Antibody Fv design against Eubacterium 5-formyltetrahydrofolate cyclo-ligase

Target, Eubacterium 5-formyltetrahydrofolate cyclo-ligase: MDLNILRKEIKQKRLSLDYQKFELYNLEINNTIINSKIYNSSKVVYCYCSVNNEVDMTLLMSDCLNKGKILALPKVIGNDMTFYTITDFNQLKKGYMKIPEPVTDNIAPKPDIVIVPGLAFTKEGKRIGYGAGFYDRYLKNIDTYKIGVGFNFQIVDELKQHENDINLDTIITNQIV

Starting Fv, numbered sequentially along each chain: VH: EVQLVQSGAEVKKPGESLKISCKGSGYISTSDTIHWVRQAPGQRLEWMGSIDIFFGDPAYNQKFKDRFVFSLDTSVSTAYLQISSLKAEDTAVYYCARAVLGTLPYWGQGTTVTVSS VL: DIQMTQSPSSVSASVGDRVTITCSASQGISYGLNWYQQKPGKAPKLLIYHAKNKESGVPSRFSGSGSGTDFTLTISSLQPEDFATYYCQYNYNDLYTFGGGTKLEIK

Modelled complex:
């Protein structure tokens, strides 16, 4: 499948998403992770602030803070992405491409789990991102449990990856079946 | 479910200040914004601006950059609209609304403000 | 700055009539255009979002269409409860704009 065609198709499906279903699916995805054994046993959680109609992970992030887990979010400087801890959402400010980023100096410790957004995924854990490669570069050399999150229409049968694309350990969607 | 409850009606004199509250309930997202919309008697809806629920970054319609201040208290899930140096032309109903995916599906009941000498 | 032109500003019509309201933007918009109904003394109510999608509980006689810069709200058979003011609204770069409104009155 041509990646340009795939990107256009997924973008159109996101734009067509019923806002009521958007809210419901976010709730389902967050609760699936919140109730999982891997998350509950984790002390250090890397997550992301959603943009461009991505799955909204606010409930998971709030749960992290309420349970005293270490929550870290990415910051982009130049071509590099680094994760910094936060203890309150007021420690975020809009930065690269209007993405909320930490204003703290507290570089995060090694993650137990990483919540990873993307454009499309396969059931086997293949992922493609939005083209900038920040997650692929950052996570390439980190041995951690990687959870992809997306809407069920972002699951495709096959993906052609290049050699630097990361693979994920599990994919969580608003799937019901 | 999101619900927005606004503070009650206000009667003020020119030169005074007021602060309208908009208390939200239900699921609240870091990507959500609270919007303020004015409607003078018999007039159209006017978008005044918005504020990010968690980040507190206001965005103002240029018409409303002076005398109007948006703020948040996240500890009580409440957005505020503060109007200073009130003028008779500020007489209006003020609505808060919450955006999802570029739409405004959730509206407060409105706060009627009357400014008269 | 994107300008919105909503027309007509008012319509006088009878129960059972077909009514068409238009909204035009000076340039393309991000999510398509939304439509709201407002009855006197009430907050606006979302009817149509993203040009064509009906909000839950909106009667089938309401429909939205259009893309790019030109959008239409249609009421196929006007009912007594449809007499209200209708507004279009769009979002561009997190800036929201309402149209001037269309007051729909009973003839």

All structures and effects on binding here are a model's predictions, not measurements.

The first trial combined VH T30M in CDR-H1 with VL Y92D in CDR-L3. The threonine had hydrogen-bonded to target T58 and lain against F89, while the tyrosine had no stable contact. Against the starting design, predicted binding was stronger. Methionine gave up the side-chain hydrogen bond, kept the backbone one and reached target M61 and L92; the aspartate made no contact. Better filling of a hydrophobic patch was the likely reason, though neither edit was tested alone. This design became the parent.

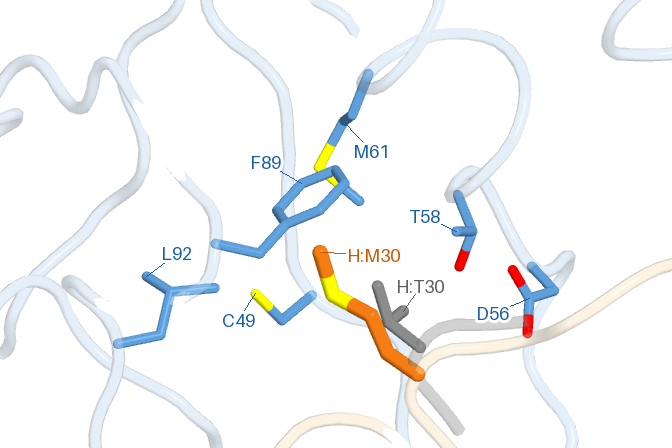
VH T30M near target T58, M61, F89 and L92, with the old side chain gray, the new one orange and target residues blue. Here and below, any dashes link polar atoms that lie close in one sampled model; the text follows the consensus of the predictions, so the two can differ.

Trial 2 made VH S31N, VL E55A and VL N93D. VH S31 had grazed target D56, VL E55 had hydrogen-bonded to Y19, and VL N93 had no lasting contact. Predicted binding strength seemed higher than the parent's. VH N31 hydrogen-bonded to target S50 and D56, VL A55 only brushed Y19, and VL D93 stayed free. The longer amide may have suited these polar loop residues, but credit could not be divided. All three edits were carried forward.

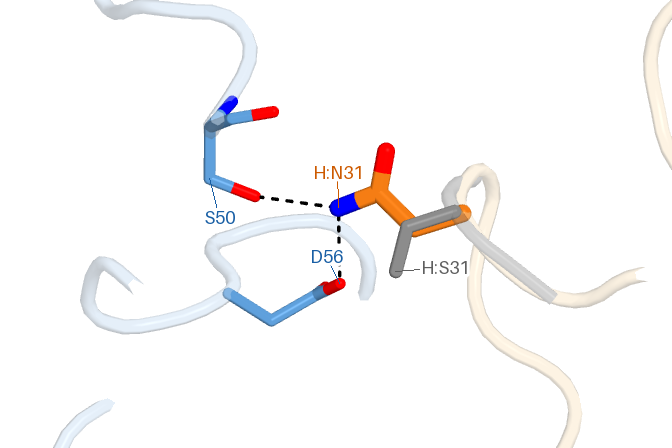
VH S31N beside target S50 and D56.

Trial 3 tried VH P105M, VL Y31V and VL K52F. The proline had rested on target Y19 and the tyrosine on L15; the lysine had no regular partner. I'd call this set a heavy loser for predicted binding, and it was dropped. Methionine still met Y19, but neither new VL residue engaged, and VH V100, VL L46 and VL Y49 lost contacts along target L17 to F22. Removing proline may have loosened CDR-H3.

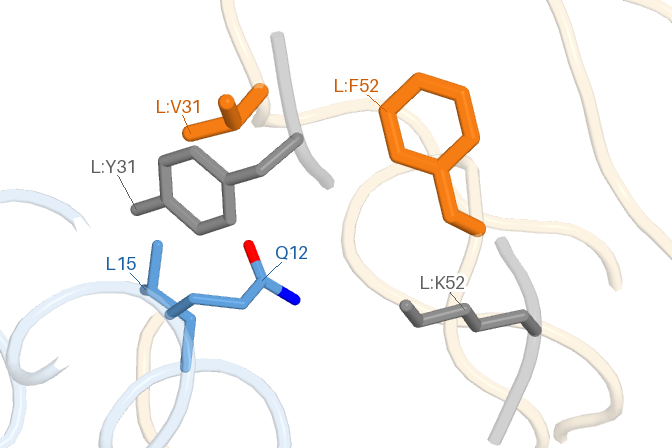
VL Y31V and K52F with target Q12 and L15.

Trial 4 made the single edit VH L101R in CDR-H3, where leucine had touched target F22 and N53. The prediction flagged an affinity gain. Arginine kept those contacts, lay along target L17 and hydrogen-bonded to the backbone of R14 and L17. Its long stem probably stood in for leucine while its tip reached carbonyls near a helix end. The edit joined the parent.

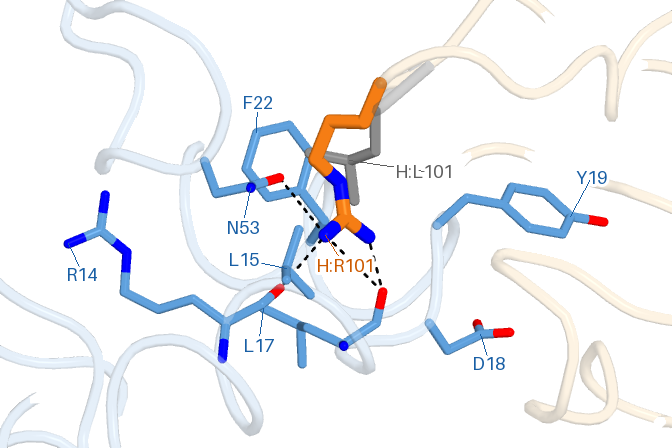
VH L101R among target R14, L17, F22 and N53.

Trial 5 tested VL L95I, at a CDR-L3 position with no stable target contact. The call for predicted binding was flat. Isoleucine made no contact either, and a new salt bridge from VL D93 to target K98 brought no evident benefit. The parent stayed.

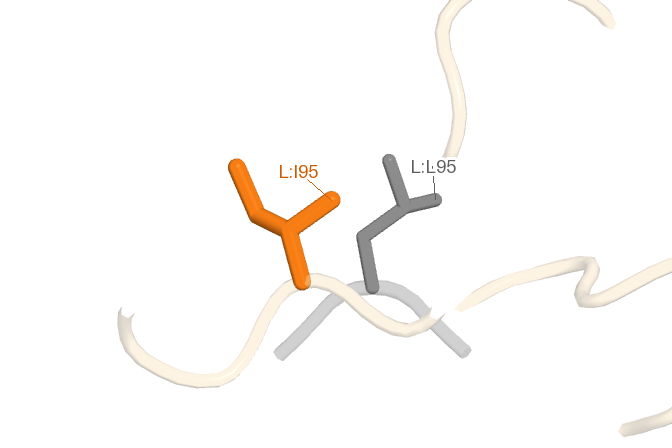
VL L95I, with no target residue close enough to draw.

Trial 6 paired VH I34M with VL N91G, both at positions without persistent target contact. Against the parent, modelled binding was weaker. Neither new residue reached the target, yet VH V100 lost target Y19 and F22, and VH R101 no longer lay against L17. The replaced residues may have supported CDR-H3 indirectly. Both edits were discarded.

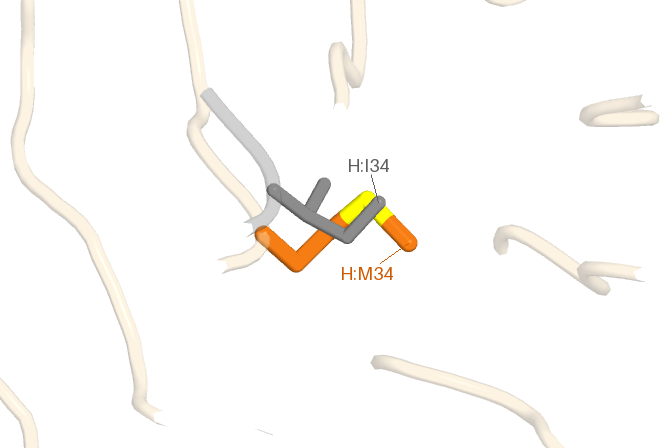
VH I34M, with no target residue within drawing range.

Trial 7 combined VH I28T and VH R101H. The isoleucine had skimmed target T58, and the arginine had bonded to the R14 and L17 backbone. Expected binding strength seemed lower than the parent's. Threonine still skimmed T58, while histidine kept F22 and N53 but lost the backbone bonds. It was probably too short, although I28T could have contributed. The parent was retained.

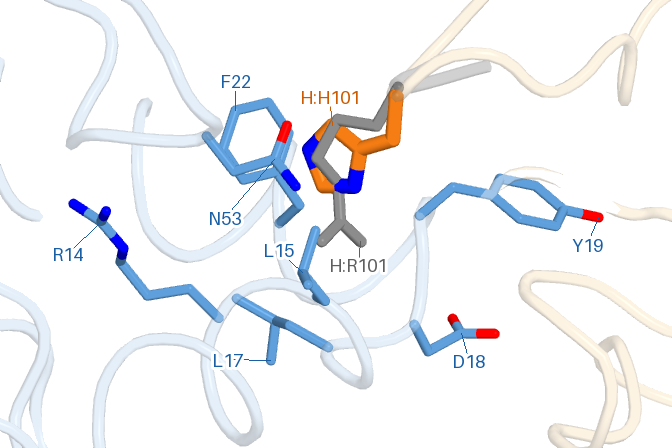
VH R101H among target R14, L17, F22 and N53.

Trial 8 made VH S29F, VH F54L and VL Y31V. These positions had hydrogen-bonded to target D56, leaned on T58 and F89, and touched L15, respectively. I'd call the set neutral for predicted binding. VH F29 moved onto target T58 and S62, while leucine and valine kept their predecessors' partners. CDR-H1 lost hydrogen bonds to D56 and T58 but gained packing on target F22, E23 and L27, perhaps an even trade. Nothing was kept.

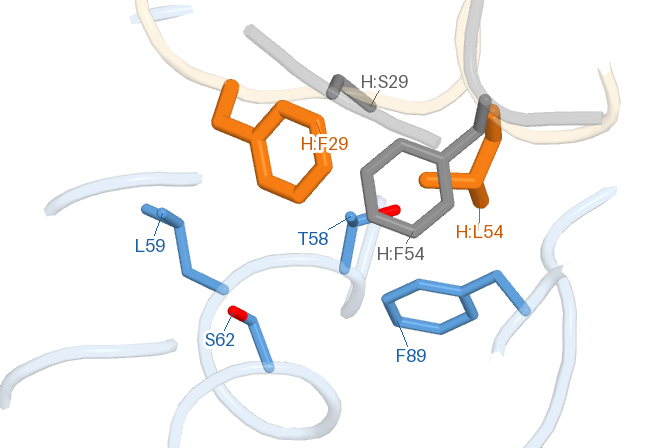
VH S29F and F54L near target T58, L59, S62 and F89, with the old binder laid onto the new pose.

Trial 9 tried VH M30L. Methionine had nestled against target C49, M61 and F89, with a backbone bond to T58. The prediction flagged a possible no-op for affinity. Leucine kept that bond, M61 and F89, and packed against T58 in place of C49. Either hydrophobic side chain apparently sufficed, and methionine stayed.

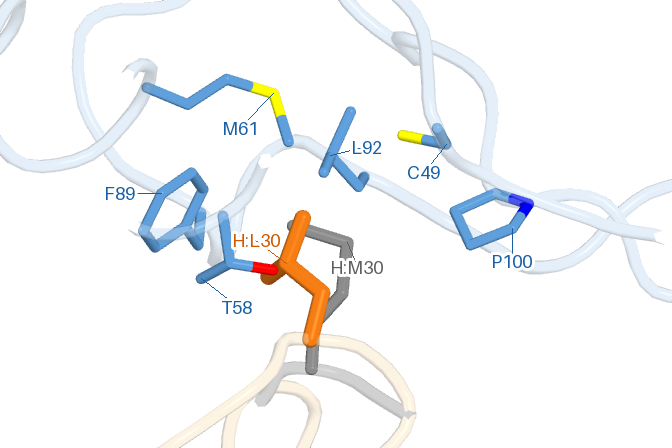
VH M30L beside target C49, T58, M61 and F89.

Trial 10 combined VH T33Y, F54L and G102N. Only the phenylalanine had held steady contacts, with target T58 and F89. The call for modelled binding was down. Tyrosine hydrogen-bonded to target K94, leucine kept only F89, and asparagine found no partner. Since F54L had been tolerated in trial 8, added bulk at VH 33 or 102 was a plausible cause. The set was dropped.

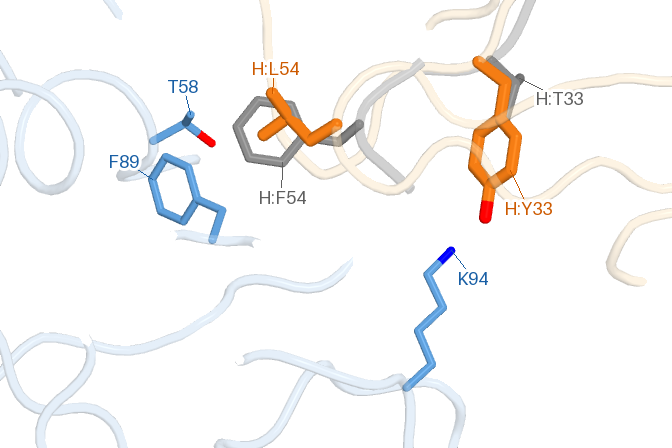
VH F54L and T33Y with target T58, F89 and K94.

Trial 11 isolated VL Y31V in CDR-L1, where tyrosine had touched target L15. Against the parent, predicted binding was equivalent. Valine lost that contact, so it seemed dispensable, which pointed to VH P105M or VL K52F as the trouble in trial 3. Tyrosine remained.

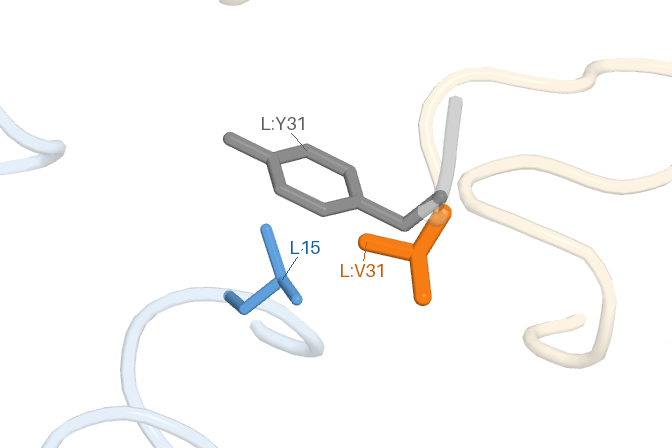
VL Y31V beside target L15.

Trial 12 tested VL N53T in CDR-L2, where asparagine had sat against target S16. Computed binding strength seemed lower than the parent's. Threonine hardly reached S16, and neighboring VL Y49 gained target Y19 but lost L17 and its hydrogen bond to the S16 backbone. The branched side chain may have unsettled this local fit, and it was not kept.

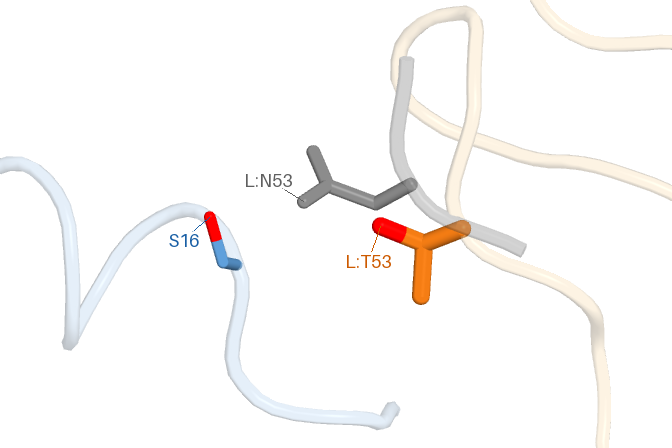
VL N53T beside target S16.

Trial 13 made VH I28L, VH V100H and VL H50W. The isoleucine had grazed target T58, the valine had contacted Y19 and F22, and the histidine had bonded to the L15 backbone. I'd call the set a loser for predicted binding. Both new VH residues kept the old contacts, but tryptophan lost L15, and VH R101 lost its R14 bond and its packing on L17 and F22. The larger rings may have crowded this site. The parent stood.

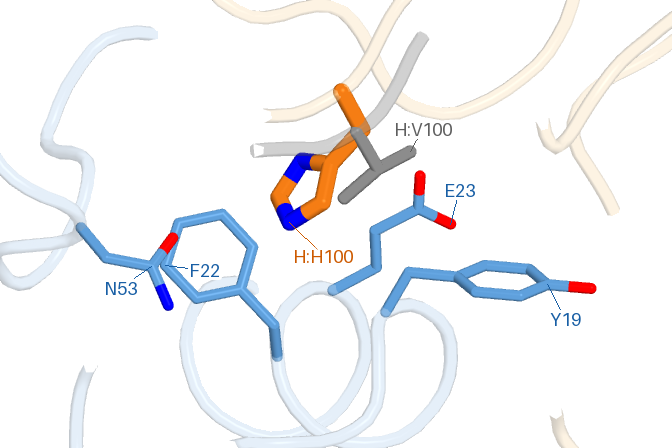
VH V100H among target Y19, F22, E23 and N53.

Trial 14 paired VH S29I with VL K52A. The serine had hydrogen-bonded to target D56, and the lysine had brushed Q12. The prediction flagged an affinity loss. Isoleucine lay against F22 and D56, alanine touched nothing, and both VH 29 and VH Y27 stopped bonding to D56. Trial 8 had lost the same bonds without a net penalty, so they did not fully explain this result. Neither edit was adopted.

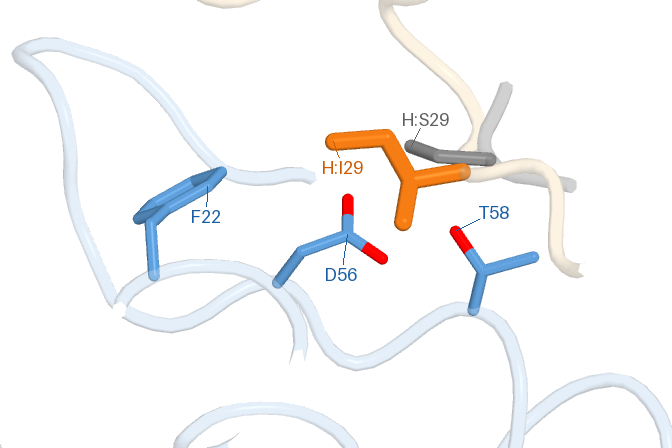
VH S29I near target F22, D56 and T58.

Trial 15 tried VL D94Q in CDR-L3, where aspartate had made only glancing contact with target K98. The call for expected binding was flat. Glutamine was just as marginal, suggesting that the charge mattered little. The parent was unchanged.

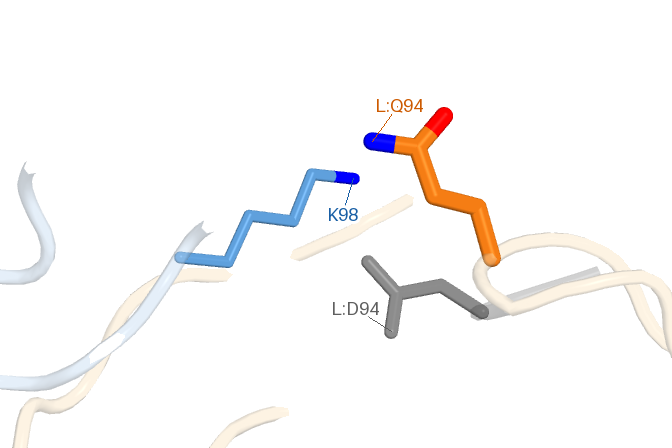
VL D94Q near target K98.

The best design was that of trial 4, carrying VH T30M, S31N and L101R with VL E55A, Y92D and N93D. It was predicted to bind far better than the start, with moderate confidence in the modelled interface.

Final Fv: VH: EVQLVQSGAEVKKPGESLKISCKGSGYISMNDTIHWVRQAPGQRLEWMGSIDIFFGDPAYNQKFKDRFVFSLDTSVSTAYLQISSLKAEDTAVYYCARAVRGTLPYWGQGTTVTVSS VL: DIQMTQSPSSVSASVGDRVTITCSASQGISYGLNWYQQKPGKAPKLLIYHAKNKASGVPSRFSGSGSGTDFTLTISSLQPEDFATYYCQYNDDDLYTFGGGTKLEIK

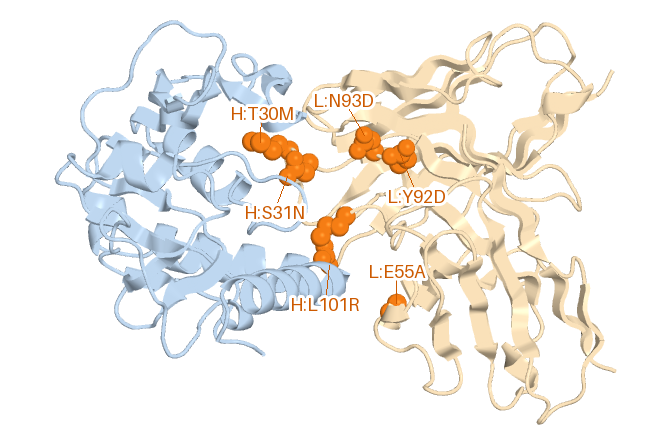
The final complex, with the target pale blue, the binder pale orange and changed side chains as orange spheres.

Overall, the predictions favored a long hydrogen-bond donor at VH 101, with arginine reaching the target R14 and L17 backbone, and methionine or leucine at VH 30 against target M61 and F89. The best design also placed hydrophobic VH F54 and F55 on target F89, L92 and P100, and compact VH V100 and P105 on Y19. Polar VH Y27, S29 and N31 met target D56 and S50, while VH D52 and R98 paired with K94 and E23. VL Y49, H50 and N53 held target L15 to D18.

The predictions argued against threonine at VL 53 and, less directly because edits came together, against shortening VH R101, replacing VH P105 or VL K52, adding bulk at VH 33, 100, 102 or VL 50, and disturbing VH I34 or VL N91. The substitutions tried alone at VL 31, 94 and 95 made little predicted difference.